User: Which surface of the target does this 76-residue minibinder cover? The target is a DUF7668 domain-containing protein from Gammaproteobacteria.

Target sequence: MTVPIVKDEETQQPIPTIWRDTIVKIVDAIRFNNIDDFNAIPYVKGVSEKDAEGFQENIEDYGCRLTNLPDATWQSSTCQWMREYWDALIDLYTVEEGESDLALYLRVHEKGQKFEFEVMSIHVG

Starting binder: QFPRPNKASLSMDMERISGNRYEVAVDYRVAGEDYSTIVYVERIGDGFELEASARLRENPEMFERLRERVARALAR

Here is the predicted structure of the unmutated complex.
Amino acid sequence: MTVPIVKDEETQQPIPTIWRDTIVKIVDAIRFNNIDDFNAIPYVKGVSEKDAEGFQENIEDYGCRLTNLPDATWQSSTCQWMREYWDALIDLYTVEEGESDLALYLRVHEKGQKFEFEVMSIHVG
Amino acid sequence: QFPRPNKASLSMDMERISGNRYEVAVDYRVAGEDYSTIVYVERIGDGFELEASARLRENPEMFERLRERVARALAR
């Protein structure tokens, strides 16, 4: 099923299908702690070494190892239109727990006919 | 970012307070309600015991998440 892009400030929506490949690449780059791979992802705002270290520290504090992002995440991950961008929360999976309490927080910006992704944090949420 | 009140979650912060004893600050969400509590952990033999509130113990899913995370933290 194709999930559309929805601009509705009042409701959470499932993650649009057209965003999913980029989100998978983001999670893979973070999983392997590879800043060069991260900063090479098209339409993803680059991060500093300090930001990348912060993501790793939060994962390490949680105490698990991320897996690749499975299709199951699309049944629980959500986004919401915030007037000028979407907030998105992507439920992360770990070797130790399967579905974890960790979420990837993204902002998604519409730039003409394209979307730009900004990683805000990884946290319990 | 937007809230997800129906998404259950648990986070913890564990600090050693003596040789075999730890203090764990726990924040968890169940059924749209947020709770904060202190749990004590004591290493005993090859395992450990948790001293947790009745409310937390009455939620077996959250209690098991906490137990598993404590176990991993002690193994590191």
């Amino acid at each position: 099923m194709t999930v559309p892009i929805v601009k509705d400030e009042e409701t959470q929506q499932p993650i649009p299908t057209i965003w999913r490949d980029t989100i998978v690449k983001i999670v893979d780059a973070i999983r392997f702690n590879n800043i060069d791979d991260f900063n090479a992802i098209p339409y993803v705002k680059g991060v500093s070494e300090k930001d990348a270290e912060g993501f790793q520290e939060n994962i390490e504090d949680y105490g698990c190892r991320l897996t690749n992002l499975p299709d199951a995440t699309w049944q629980s991950s959500t986004c919401q239109w915030m007037r000028e961008y979407w907030d998105a929360l992507i439920d992360l999976y770990t070797v130790e727990e399967g579905e974890s309490d960790l979420a990837l927080y993204l902002r998604v910006h519409e730039k003409g006919q394209k979307f730009e992704f900004e990683v805000m944090s990884i946290h319990v949420g | 970012q937007f809230p997800r009140p129906n998404k259950a979650s648990l986070s913890m912060d564990m600090e050693r307070i003596s040789g075999n004893r730890y203090e764990v600050a726990v924040d968890y969400r169940v059924a749209g309600e947020d709770y904060s509590t202190i749990v004590y952990v004591e290493r005993i033999g090859d395992g450990f015991e948790l001293e947790a509130s009745a409310r937390l113990r009455e939620n077996p899913e959250m209690f098991e998440r906490l137990r598993e995370r404590v176990a991993r933290a002690l193994a590191r």

Advisor: It covers target strands bearing L89, D91, Y105 and V124, along with an acidic stretch that includes E96, E97 and D101. The binder meets them with its N-terminal loop, first strand and second helix. All structures and binding outcomes here are computed predictions, not measurements.

User: Taking the starting binder as the parent sequence, should S9->T be avoided?

Advisor: No, it boosts predicted binding. In the binder's first strand, S9 rests against target D101, while threonine also reaches target V124 and G125. Its extra methyl group and preference for strands probably improve the fit. T9 joins the parent sequence.

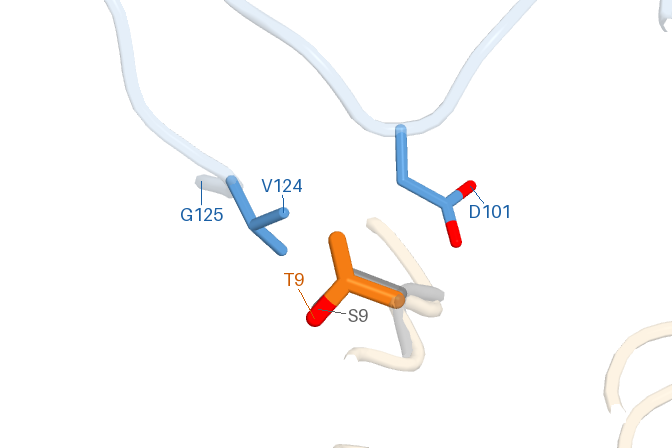
S9->T beside target D101, V124 and G125, with the old side chain gray, the new one orange and target residues blue. In every panel, a dashed line is a polar contact in that particular model; some don't hold up in repeat predictions, and the text doesn't count them.

User: Is R72->A bad news for binding?

Advisor: Yes, predicted binding is far worse. R72, in the binder's second helix, lies against target E96 and E97 and forms a salt bridge with E97. Alanine lacks both the reach and the charge, though this mutant cannot be placed reliably enough to read its contacts.

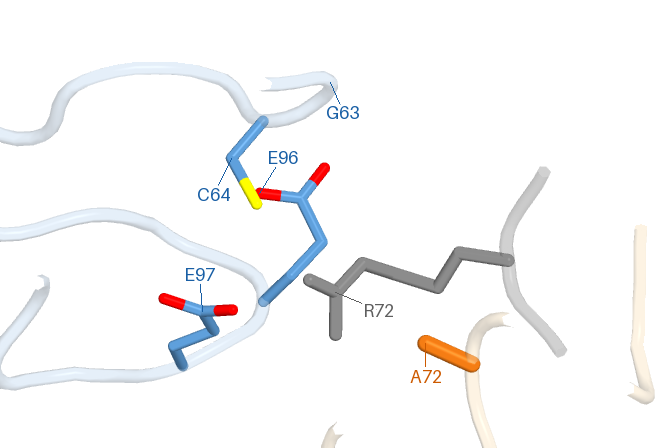
R72->A near target C64, E96 and E97.

User: Relative to the parent sequence, is the R65->K mutant a tighter or looser binder?

Advisor: Tighter, as modelled. Lysine keeps this second-helix position's salt bridge to target D101 and also settles against that residue, which suggests a closer fit. K65 is carried forward with T9.

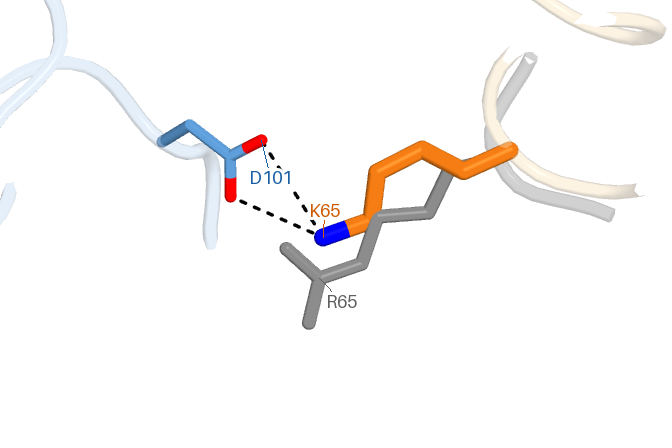
R65->K beside target D101.

User: After K7->M, does binding go down?

Advisor: Yes, it is predicted to fall steeply. The binder's loop residue K7 forms a salt bridge with target D91 and a hydrogen bond to the backbone of target G125. The mutant's placement is uncertain, but an uncharged methionine side chain could replace neither bond.

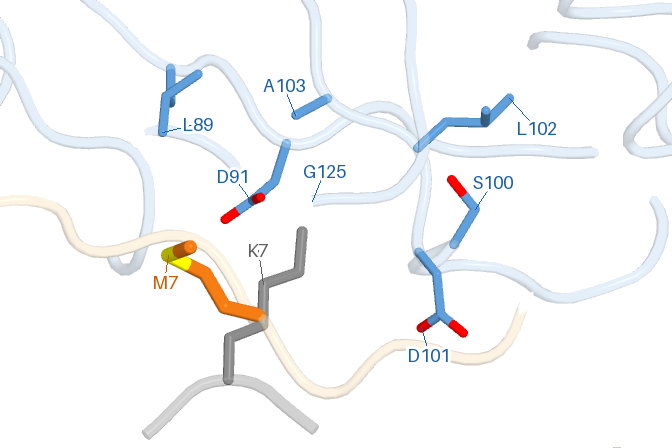
K7->M laid onto the parent sequence's pose, with target residues including L89, D91, D101 and G125.

User: I only have budget for mutants expected to improve binding. Does L10->Y qualify?

Advisor: It doesn't; computed binding drops sharply. In the first strand, binder L10 hydrogen-bonds through its backbone to target D101. Tyrosine bonds to D101 too and touches target V124, but binder K7 loses target G125, binder T9 loses D101, and binder E68 sits near the like-charged target E97. The ring may be unsettling the surrounding interface.

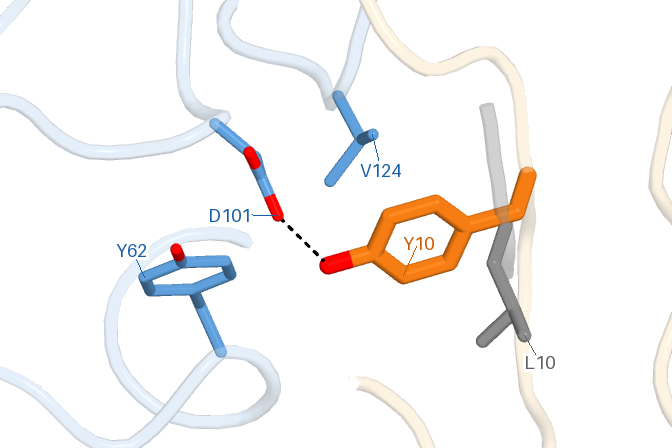
L10->Y with the old binder laid onto the new pose, near target Y62, D101 and V124.

User: Is the R21->L mutant stronger or weaker than the parent sequence?

Advisor: Neither; the prediction puts it about on par. This position in the binder's second strand makes no consistent target contact with either side chain. The parent sequence keeps R21.

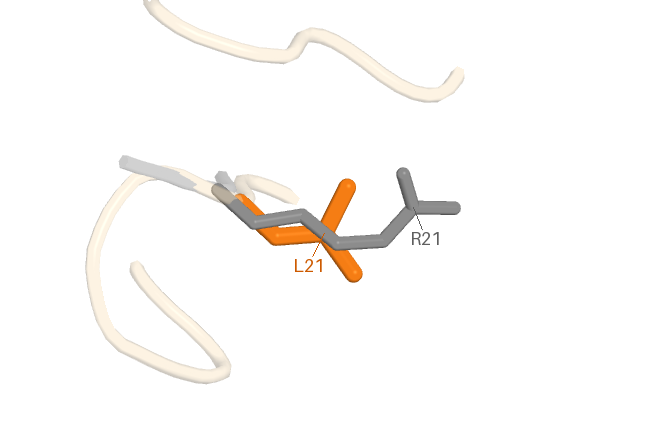
R21->L, with no target residue close enough to draw.

User: Should R4->K be avoided?

Advisor: Yes, predicted binding drops a long way. The binder's loop residue R4 touches target L89, pairs with D91 and hydrogen-bonds to the backbone of G125. Lysine retains the first two contacts and bonds to the backbone of target S76, but misses G125. Meanwhile binder Q1 loses its bond to target H123, and binder F2 picks up target A88. Charge alone seems insufficient, perhaps because arginine's broad tip can serve more partners at once.

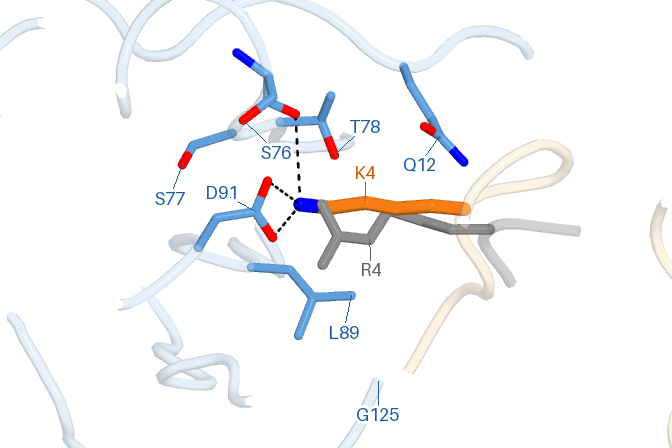
R4->K among target residues including S76, L89, D91 and G125.

User: Would R72->K be bad news?

Advisor: Yes, very bad news in the prediction. The mutant has no dependable placement on the target. Lysine keeps the charge, so arginine's length or shape may be what suits target E96 and E97.

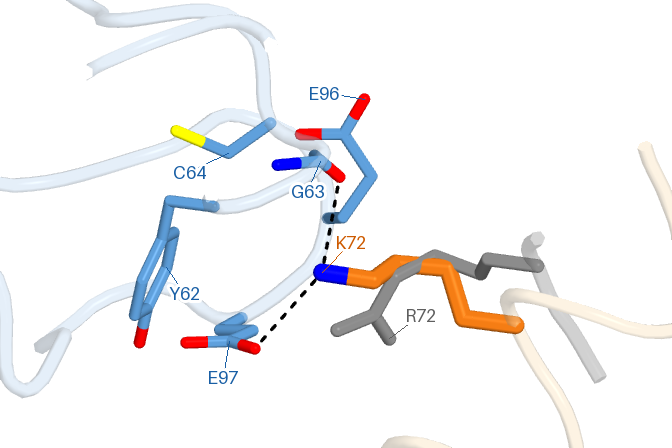
R72->K near target Y62, C64, E96 and E97.

User: Does L10->F make a tighter or looser binder than the parent sequence?

Advisor: Much looser, as computed. The backbone hydrogen bond to target D101 survives, but the ring adds no contact, and binder T9 loses its hold on D101, as it does with tyrosine. That shared loss may contribute, though it hardly explains so large a drop.

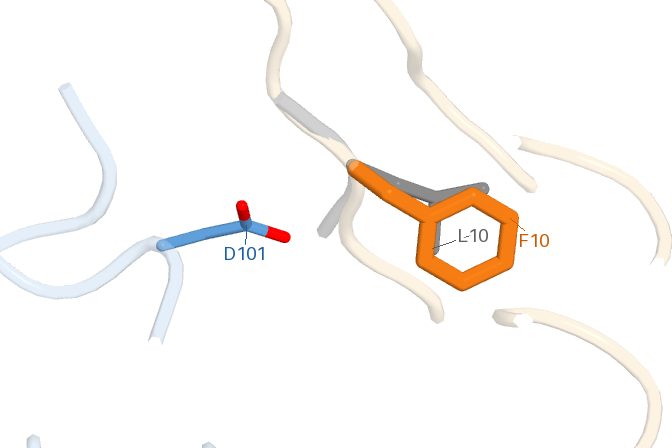
L10->F beside target D101.

User: Does binding fall with R69->H?

Advisor: Yes, modelled binding falls heavily. From the binder's second helix, R69 hydrogen-bonds to target Y62 and forms salt bridges with E97 and D101. Histidine only leans on Y62, probably because it is short and mostly uncharged.

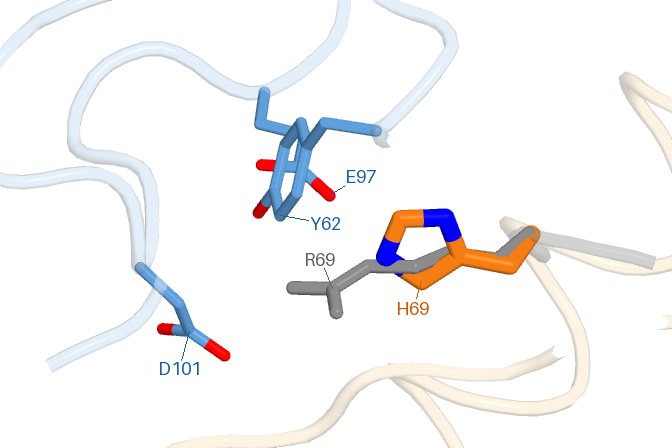
R69->H with target Y62, E97 and D101.

User: Does F2->T earn a place in my budget?

Advisor: It doesn't; predicted binding goes down. In the binder's opening loop, F2 nestles among target Q12, T78, C79, Q80, D87 and L89. Threonine makes no lasting contact and appears too small to span that patch.

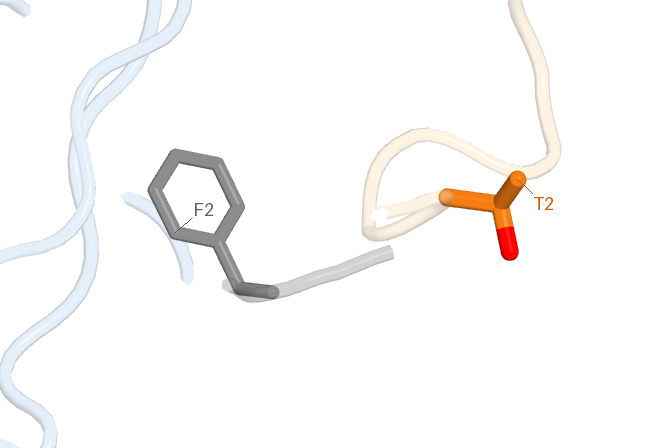
F2->T with the old binder laid onto the new pose and no target residue near enough to draw.

User: Is the R4->P mutant a stronger or weaker binder than the parent sequence?

Advisor: Far weaker, by prediction. Its position on the target is unresolved, but proline cannot supply arginine's salt bridge to target D91 or its hydrogen bond to G125. It may also distort the loop.

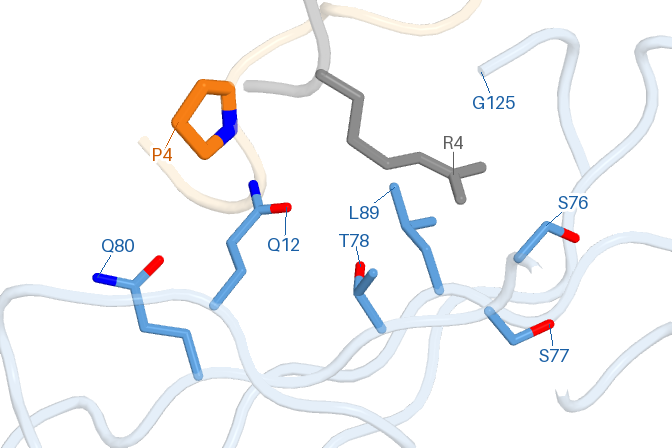
R4->P near target residues including S76, L89 and G125.

User: Should I steer clear of A8->H?

Advisor: Not necessarily; it is predicted to be about neutral. Alanine and histidine both just graze target D101 from this binder loop position. A8 stays.

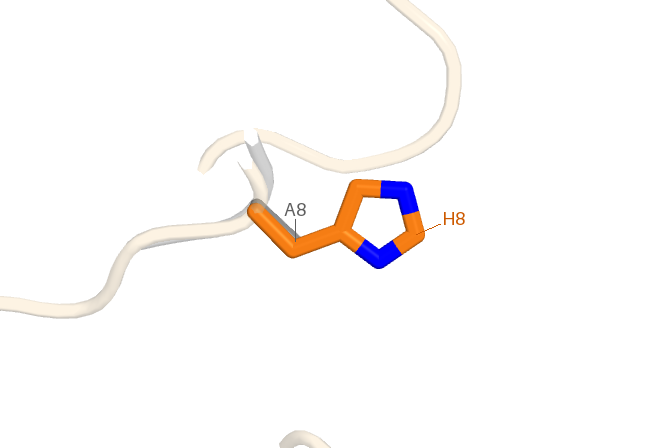
A8->H, with no target residue within drawing range.

User: Is R72->N bad news for the binder?

Advisor: Yes, expected binding is much weaker. The short, neutral asparagine only brushes target E96 and E97, and the salt bridge is gone. New contacts from binder F2 to target A88 and binder R76 to target G63 apparently cannot compensate.

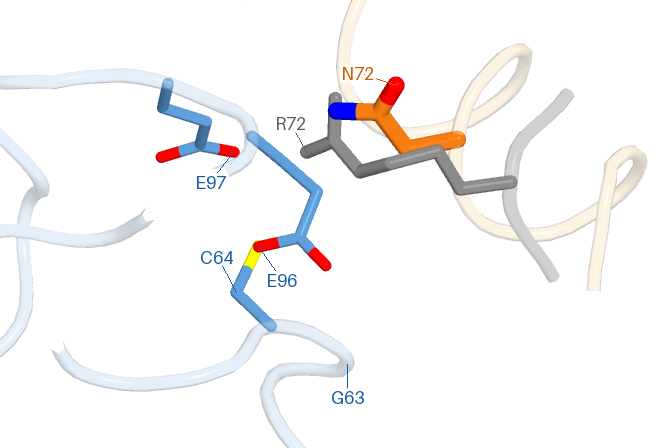
R72->N near target G63, C64, E96 and E97.

User: Compared with the parent sequence, is the Q1->P mutant tighter or looser?

Advisor: Tighter, according to the prediction. At the binder's N-terminus, Q1 hydrogen-bonds to target D87 and H123 and rests on Y105. Proline gives up those bonds and lies against both L89 and Y105, while binder K7 gains contact with target D101. A compact nonpolar ring plausibly suits the leucine and tyrosine better. P1 enters the parent sequence.

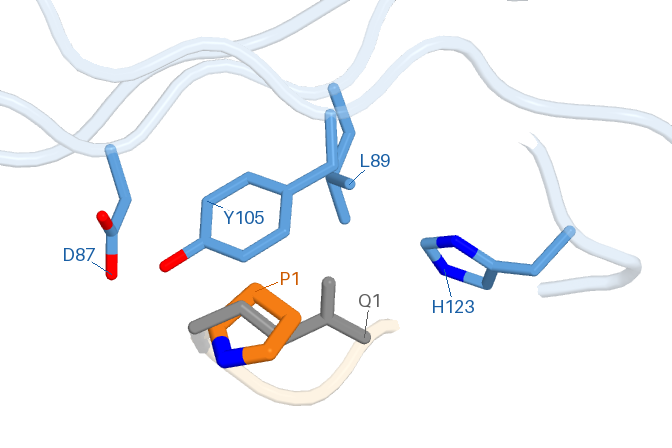
Q1->P with target D87, L89, Y105 and H123.

User: After R72->W, does binding decline?

Advisor: Yes, computed binding declines greatly. Tryptophan still covers target E96 and E97 and adds C64, but it forms no salt bridge, and binder K7 slips off target D101. Bulk seems a poor substitute for arginine's charged tip.

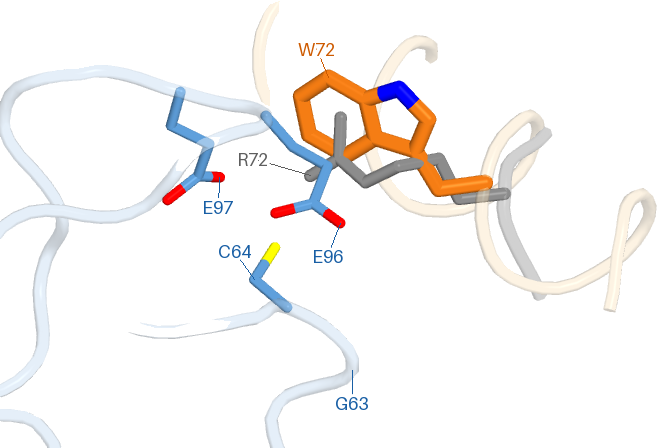
R72->W near target G63, C64, E96 and E97.

User: Which design ranks highest overall?

Advisor: The one carrying the changes S9->T, R65->K and Q1->P. Its predicted binding is far better than the starting binder's, and its interface is modelled with confidence.

Final binder: PFPRPNKATLSMDMERISGNRYEVAVDYRVAGEDYSTIVYVERIGDGFELEASARLRENPEMFEKLRERVARALAR

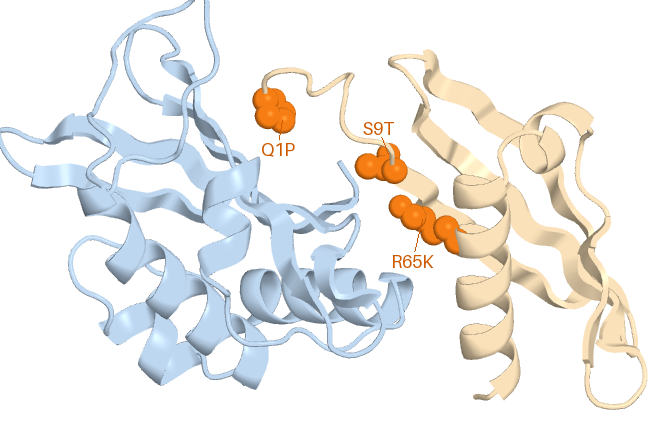
The whole final complex, with the target pale blue, the binder pale orange and side chains that differ from the start as orange spheres.

User: What does this target want from a binder?

Advisor: The predictions favor particular positive side chains facing the target's acids: binder R4 and K7 at target D91, K65 at target D101, R69 between target E97 and D101, and R72 at target E97. Arginine and lysine are not interchangeable, since arginine is preferred at binder positions 4 and 72, and lysine at 65.

They also favor close packing, with binder P1 on target L89 and Y105, the aromatic binder F2 on the patch around target T78 to Q80, and binder T9 against target V124 and G125. Binder positions 8 and 21 tolerate the one change tried at each. The predictions argue against aromatic rings at binder position 10, a small side chain at 2, and giving up the salt bridges at 4, 7, 69 or 72.